# A nanobody against holo-[acyl-carrier-protein] synthase

A tyrosine flanked by arginines marks a helical patch on the target, bacterial holo-[acyl-carrier-protein] synthase. None of these nanobodies has been made or tested, and all structures and binding effects are predictions.

Target sequence: MIAGIGIDIVDIARIEALLNRYGMRFLRRILSAEEISFCAGRHDAASCVAGRFAVKEAAFKALSMGRSSGIAFKDIVVDAAGGAPRLTLAGRALARASGLGVSRSLVSISHDHGCAVAIVILETA

Starting nanobody: QVQLVESGGGLAKPGGSLRLSCVATGTISGILFMGWYRQAPGKDRELVAEIDDDGDTKYADSVKGRFTISRDDAKNAVYLQMSDLKSEDTAVYYCNILLLQGTGFGSGLLDYWGQGTRVTVSS

A model of the two together, with the target as the first chain:
């Protein structure tokens, strides 16, 4: 059964502008150290970051979490070490998912026309 | 939504001082960066100073040692103390904030700009 679904679209040029303005200080607020390392080694770093940001936004929507929840974007981590992206939830995001009975998280990311799009699906057993 | 109110601009003599203030009002959480930018006539807008939510600062080379940025999170305010003013500091100064909000709806990155406050340094 689906407990939640979220989709988000992110302008890659906007992410690139933020990277140019703020650099690592911006990245440390939204990405885990592992995510930063993964994206920093790529020639398409702004696209990589935009995709991860879209996933985190989509996950917040799927979890139905409000703007004042105090959630760190780093509570939602994208792991691509095995090729396909996977989600790891921590902190308040994990607590919310557990309260919803979530047993499996699915994610897909696409890039086209200067945008990154992500979908997150949360399933119960 | 969010409104930025700037004050403290005006006329100064070379070597003088001014203090700019910017207060953010409205529904606000998750201010990552607060900063001051300036734009002189015929030039591009440039960063003057910025401060993050840990208190780490960044300054343009042209103002290092003369300007000091600070923030007051209880008031959602950012300040720019300008000392040893020079004619090349003449510009419109803009307050900027970047919010990072986990909303569950809409964009989580929200970039707001003030309308600007004029600083004129002349003998």
């Amino acid at each position: 059964m689906i407990a939640g679904i979220g989709i988000d679209i992110v302008d890659i040029a906007r992410i690139e502008a933020l990277l140019n303005r703020y650099g690592m200080r911006f990245l440390r607020r939204i990405l885990s150290a592992e995510e930063i390392s993964f994206c920093a080694g790529r020639h398409d770093a702004a696209s990589c970051v935009a995709g991860r940001f879209a996933v985190k936004e989509a996950a917040f929507k799927a979890l139905s979490m409000g703007r004042s929840s105090g959630i760190a974007f780093k509570d939602i981590v994208v792991d691509a070490a095995g090729g396909a992206p996977r989600l790891t939830l921590a902190g308040r995001a994990l607590a919310r998912a557990s309260g919803l009975g979530v047993s499996r998280s699915l994610v897909s990311i696409s890039h086209d026309h200067g945008c990154a799009v992500a979908i997150v699906i949360l399933e119960t057993a | 939504q969010v409104q930025l109110v700037e004050s403290g601009g005006g006329l100064a003599k070379p070597g003088g001082s001014l203090r700019l203030s910017c207060v953010a009002t409205g529904t606000i959480s998750g201010i990552l960066f607060m900063g001051w930018y300036r734009q002189a006539p015929g030039k591009d807008r440039e960063l003057v100073a910025e401060i993050d939510d840990d208190g780490d600062t960044k300054y343009a080379d042209s103002v290092k040692g003369r300007f000091t940025i600070s923030r007051d999170d209880a008031k959602n305010a950012v300040y720019l103390q300008m000392s040893d003013l020079k004619s090349e500091d003449t510009a419109v100064y803009y307050c900027n904030i970047l919010l990072l909000q986990g909303t569950g709806f809409g964009s989580g990155l929200l970039d707001y700009w003030g309308q600007g406050t004029r600083v004129t340094v002349s003998s």

Numbering runs sequentially along each chain, without an antibody scheme. Residues belong to the nanobody unless marked as the target's. Each variant is built on, and compared with, the baseline: the best design so far.

## The arginine-rich helical face

Problem: Do tyrosine in place of Leu32, alanine in place of Glu50, glutamate in place of Gly104 and proline in place of Gly106 make a better binder?

Solution: No, a far worse one is predicted. In the baseline, Leu32 rests against target Arg29, Glu50 forms a salt bridge with target Arg25, and both glycines graze the surface. Losing the bridge may matter, but the variant has no reliable pose to inspect.

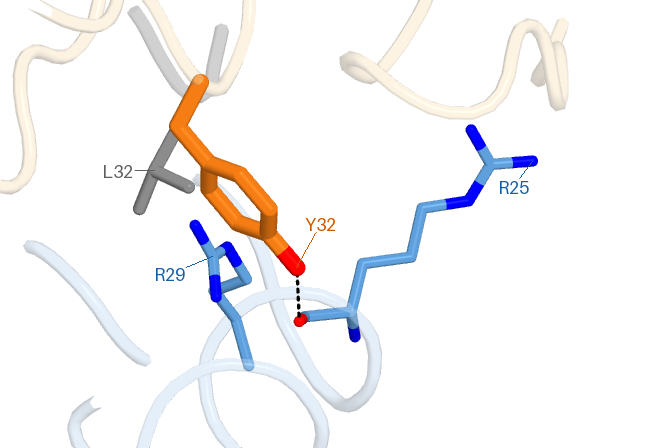
Tyrosine in place of Leu32 near target Arg25 and Arg29, with the old side chain gray, the new one orange and target residues blue. In every panel, a dashed line is a polar contact in that particular model; the discussion ignores those that don't recur across predictions.

Problem: Is binding lost with aspartate in place of both Phe33 and Glu50, phenylalanine in place of Asn96 and tyrosine in place of Phe105?

Solution: Yes, predicted binding declines sharply. No dependable pose emerges. Plausible costs are the Phe33 ring, which covers target Tyr22, Arg25 and Phe26, and the Asn96 amide, which hydrogen-bonds to target Arg21 and Tyr22.

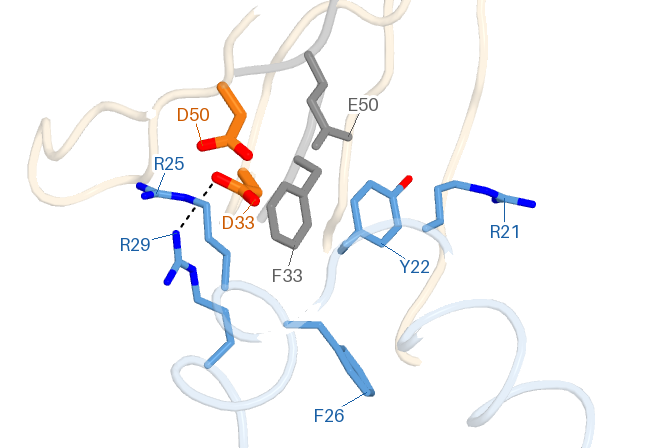
Aspartate in place of Phe33 and Glu50, near target Tyr22, Arg25 and Phe26.

Problem: Are phenylalanine in place of Leu32, glutamate in place of Asp52, and isoleucine in place of both Leu98 and Phe105 likely to harm binding?

Solution: Yes, likely very harmful. Leu98 normally nestles against target Leu18 and Tyr22, where different branching might fit poorly. With the pose uncertain, no single edit can be blamed.

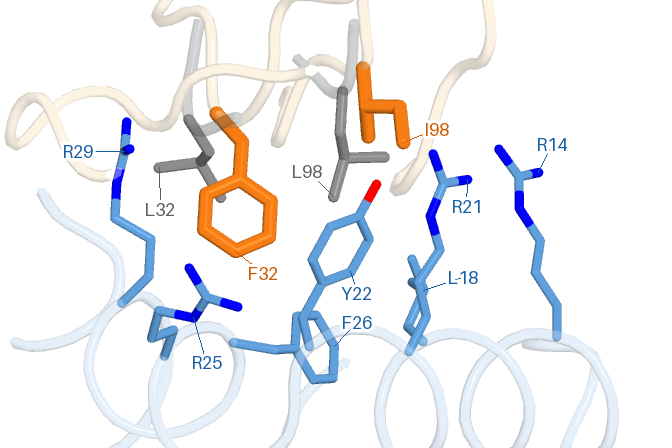
Isoleucine in place of Leu98 and phenylalanine in place of Leu32, near target Leu18, Tyr22 and Arg29.

Problem: How does a variant fare with methionine in place of Phe33, tyrosine in place of both Asp52 and Gly104, and lysine in place of Asp111?

Solution: It fares far worse in the prediction. Asp111 pairs with target Arg21, so lysine could turn attraction into repulsion. The model finds no convincing arrangement in which to check this.

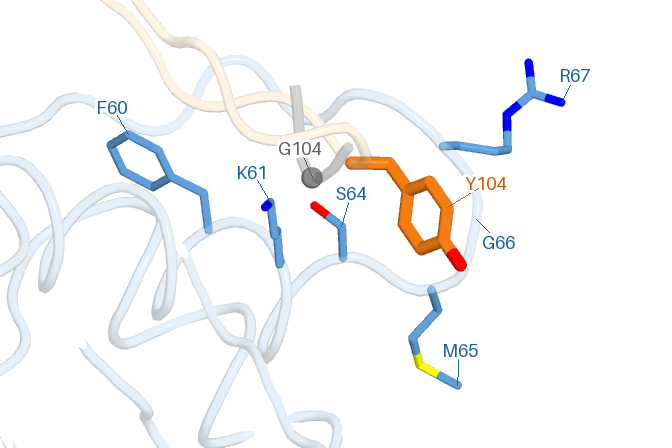
Tyrosine in place of Gly104, near target Phe60, Lys61 and Met65.

## CDR3 and the flanking loops

Problem: Is a variant with tyrosine in place of Lys58, glutamine in place of Gly104 and histidine in place of Gly108 an improvement?

Solution: No, it is a predicted step backward. Tyr58 replaces a like-charge encounter with packing on target Arg25, but position 108 loses its backbone hydrogen bond to target Glu57, and Gln104 finds no lasting partner. The nanobody shifts, gaining contacts through Asp53 and Ser107 but shedding packing at Leu32, Leu100 and Thr103.

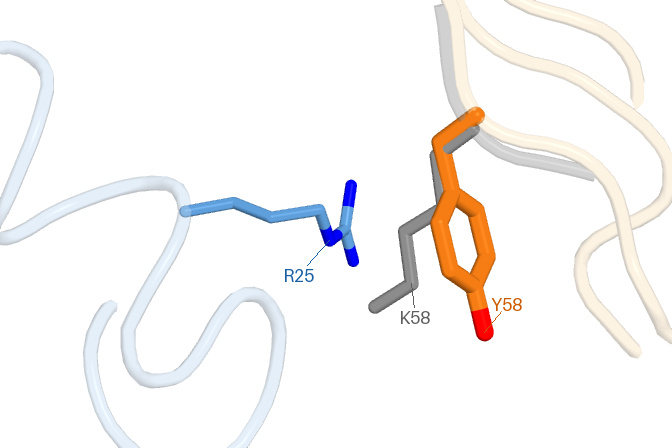
Tyrosine in place of Lys58 beside target Arg25, with the old binder laid onto the new pose.

Problem: What is the effect on binding of histidine in place of Gly102 and alanine in place of Gly106?

Solution: Positive, by prediction. Gly102 offered a backbone hydrogen bond to target Arg67. His102 instead hydrogen-bonds to target Glu57 and lies against target Phe60 and Phe73, a mixed site suited to a polar ring. Ala106 makes no stable contact but may stiffen the loop, so either edit could contribute. Both enter the baseline.

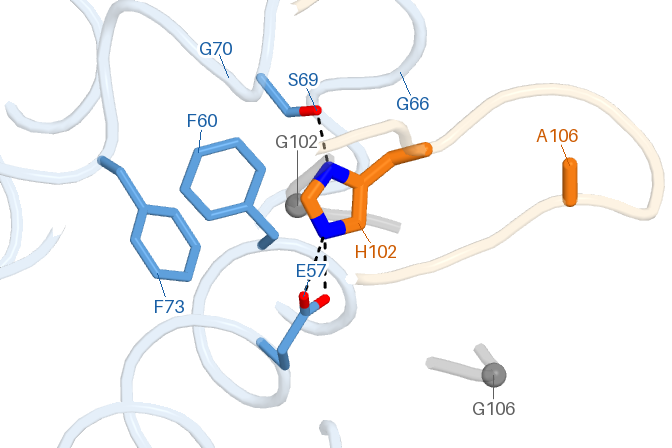
Histidine in place of Gly102 and alanine in place of Gly106, near target Glu57, Phe60 and Phe73, with the old binder laid onto the new pose.

Problem: Do tyrosine in place of both Ser29 and Leu32, threonine in place of Ser107 and phenylalanine in place of Leu109 make a better binder?

Solution: No, a worse one is expected. Tyr29 reaches target Arg67 and Ser68, and Phe109 adds packing on target Arg14, Ile15 and Leu18. However, neither Tyr32 nor Thr107 holds a contact, and the shifted pose pulls Leu100 off target Phe53 and Phe73. The losses may outweigh the gains.

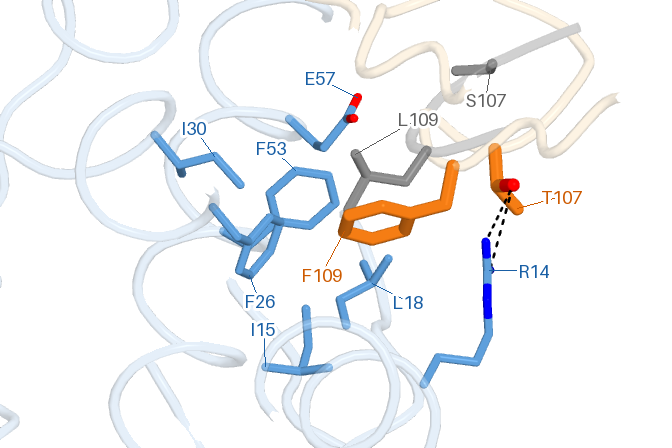
Phenylalanine in place of Leu109 and threonine in place of Ser107, near target Ile15, Leu18, Phe53 and Glu57.

Problem: Is binding lost with phenylalanine in place of Leu32 and asparagine in place of Asp56?

Solution: Yes, modelled binding declines. Phe32 still meets target Arg29, while Asn56 gives up a faint contact with target Arg25 and Glu50 slips off target Tyr22. Removing an acid near arginines may contribute, though these small changes explain little.

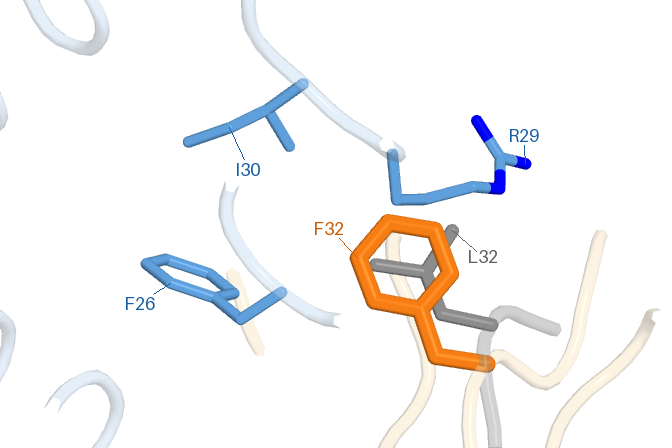
Phenylalanine in place of Leu32, near target Phe26, Arg29 and Ile30.

Problem: Are valine in place of Asp53 and isoleucine in place of Leu100 likely to harm binding?

Solution: No, likely neutral. Val53 loses the salt bridge to target Arg29, and Ile100 keeps target Phe73 but leaves target Phe53. Neither lost contact appears essential here. The baseline stays.

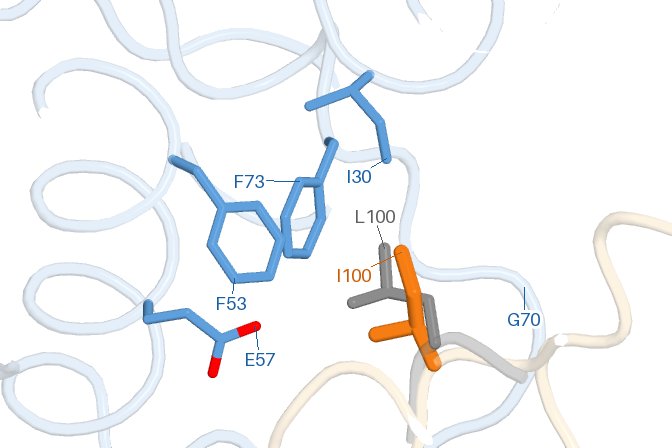
Isoleucine in place of Leu100, near target Phe53 and Phe73.

Problem: How does a variant fare with leucine in place of Gly30, methionine in place of Asp52 and phenylalanine in place of Leu109?

Solution: It fares better in the prediction. Leu30 only brushes the target, while Met52 lies along target Arg29. Phe109 keeps the backbone bond to target Arg14 and extends its packing from target Phe26 and Phe53 to target Ile15 and Leu18, a greasy hollow suited to a ring.

The pose shifts too: Asp56 pairs with target Arg25, and Phe105 bonds backbone to backbone with target Ile9. Phe109 also appeared in a weaker variant, so it cannot take sole credit. All three edits join the baseline.

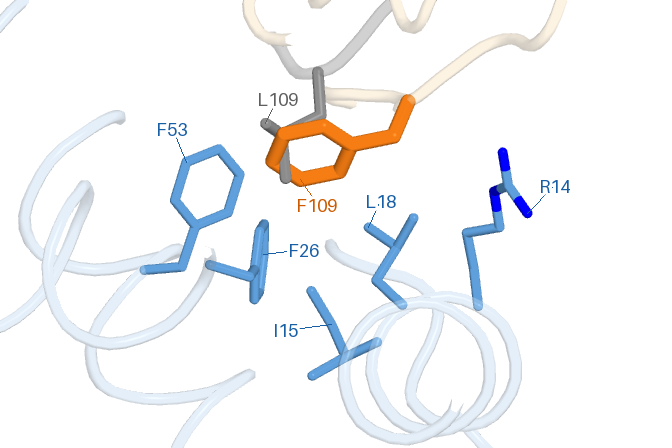
Phenylalanine in place of Leu109, among target Arg14, Ile15, Leu18, Phe26 and Phe53.

## The strand edge and its surroundings

Problem: Is a variant with aspartate in place of Ser29, proline in place of Gly104, leucine in place of Phe105 and isoleucine in place of Gly108 an improvement?

Solution: Yes, a predicted improvement. The backbone bond to target Lys61 passes from position 105 to Pro104. Leu105 loses the ring's packing on target Ile7 and Ile9 but keeps its backbone bond to the latter, which Ala106 now leans against. Asp29 and Ile108 hold no contacts, and several others fade, so replacing flexible glycines may help by settling the loop. All four edits carry forward.

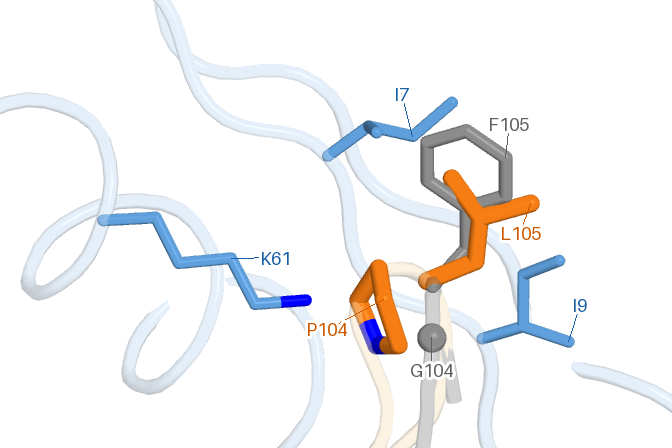
Leucine in place of Phe105 and proline in place of Gly104, near target Ile7, Ile9 and Lys61.

Problem: What is the effect on binding of tyrosine in place of His102 and isoleucine in place of Ser107?

Solution: Strongly negative, as computed. In this baseline, His102 hydrogen-bonds to target Glu57, and Ser107 to target Asp8 and the backbone of target Ile9. All these bonds vanish as the pose moves. Tyr102 settles on target Arg67 and Ile107 on target Glu57, Phe60 and Phe73, apparently a poor exchange.

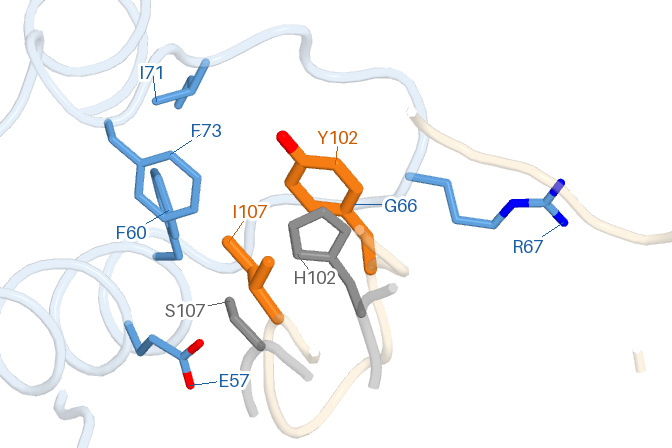
Isoleucine in place of Ser107 and tyrosine in place of His102, near target Glu57, Phe60, Arg67 and Phe73, with the old binder laid onto the new pose.

Problem: Do aspartate in place of Thr57, glutamine in place of Thr103, lysine in place of Leu105 and phenylalanine in place of Asp111 make a better binder?

Solution: No, a far worse one is predicted. Positions 57 and 103 stay peripheral, and Lys105 keeps the strand bond. Phe111 trades salt bridges with target Arg14 and Arg21 for packing on target Leu18 and Tyr22, while Asn96 releases target Arg21. That broken polar network is the likeliest cost, even though Glu50 picks up target Arg21.

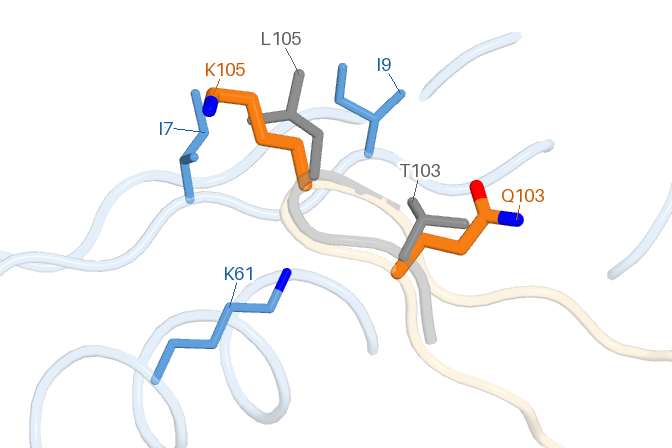
Lysine in place of Leu105 and glutamine in place of Thr103, near target Ile7, Ile9 and Lys61.

Problem: Is binding lost with phenylalanine in place of Leu105 and tyrosine in place of Leu110?

Solution: No, predicted binding is preserved. Position 105 still bonds to target Ile9 through its backbone, which either side chain permits, and position 110 still just skims target Arg14. The baseline stays.

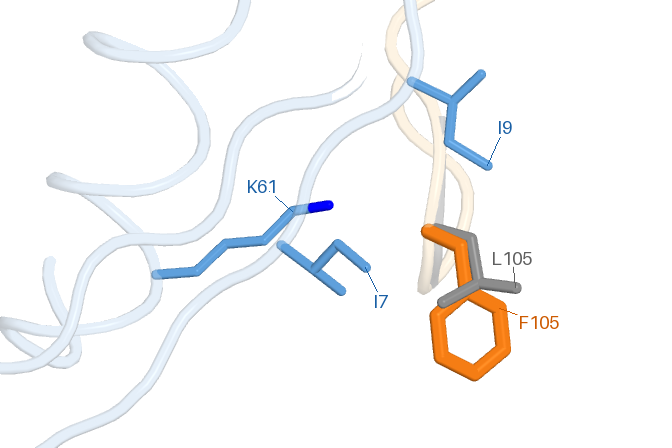
Phenylalanine in place of Leu105, near target Ile7, Ile9 and Lys61.

## The hydrophobic center

Problem: Are tyrosine in place of both Asp56 and Leu100, leucine in place of Phe109 and glutamate in place of Asp111 likely to harm binding?

Solution: Yes, likely very harmful. Glu111 keeps both salt bridges, but Tyr56 loses the one to target Arg25, and Leu109 no longer reaches target Ile15. Tyr100 adds contacts, including a hydrogen bond to target Glu57, yet residues 104 to 106 let go of target Lys61 and Ile9. The larger ring may crowd the loop.

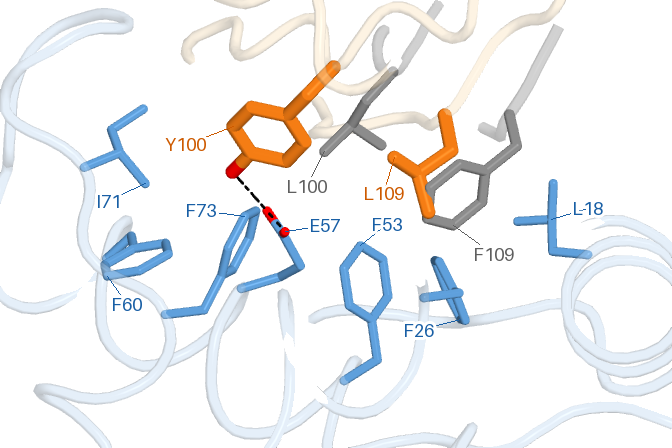
Leucine in place of Phe109 and tyrosine in place of Leu100, near target Phe26, Phe53, Glu57 and Phe73.

Problem: How does a variant fare with tyrosine in place of Phe33, glycine in place of Glu50, phenylalanine in place of Leu98 and histidine in place of Thr103?

Solution: It fares far worse in the prediction. Phe98 adds target Phe26 to its contacts, and His103 stays peripheral. But Tyr33 leaves target Arg25, Gly50 loses both packing and salt bridge, and Tyr37 releases target Arg21. Loosening the grip on these arginines probably outweighs the added packing.

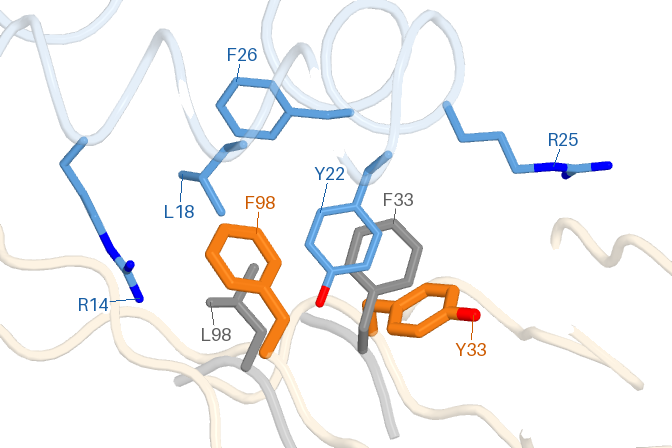
Phenylalanine in place of Leu98 and tyrosine in place of Phe33, near target Leu18, Tyr22, Arg25 and Phe26.

## The whole interface

The best design carries Asp29, Leu30, Met52, His102, Pro104, Leu105, Ala106, Ile108 and Phe109. It is predicted to bind far better than the start, with a confidently modelled interface.

Final nanobody: QVQLVESGGGLAKPGGSLRLSCVATGTIDLILFMGWYRQAPGKDRELVAEIMDDGDTKYADSVKGRFTISRDDAKNAVYLQMSDLKSEDTAVYYCNILLLQHTPLASIFLDYWGQGTRVTVSS

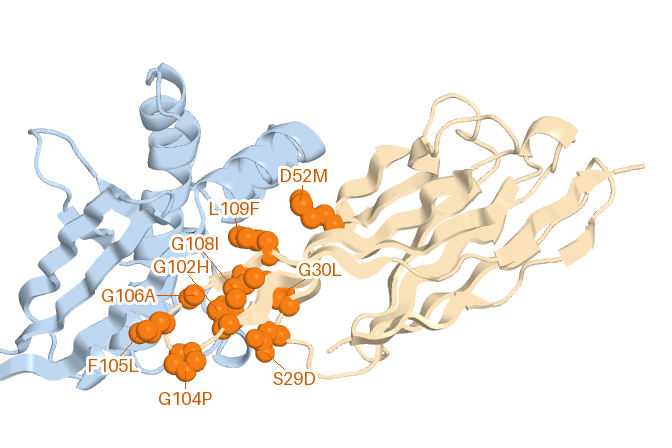
The final complex, with the target pale blue, the binder pale orange and side chains that differ from the start as orange spheres.

Because edits always came in groups, each preference is an inference. The predictions favor acids facing the target's arginines: Glu50 and Asp56 at target Arg25, and Asp111 at target Arg14 and Arg21, supported by hydrogen bonds from Tyr37 and Asn96. They favor hydrophobic side chains at the center: Phe33 and Leu98 around target Tyr22, Leu100 on target Phe53, and Phe109 in the hollow by target Ile15 and Phe26.

In CDR3, they favor His102 at target Glu57, a small polar Ser107 at target Asp8, and a backbone that pairs with target Ile9. Positions 53, 105 and 110 appear more forgiving. The predictions discourage removing the acids at 50, 56 and 111, putting aromatics at 32, and adding bulk at the expense of the loop's hydrogen bonds.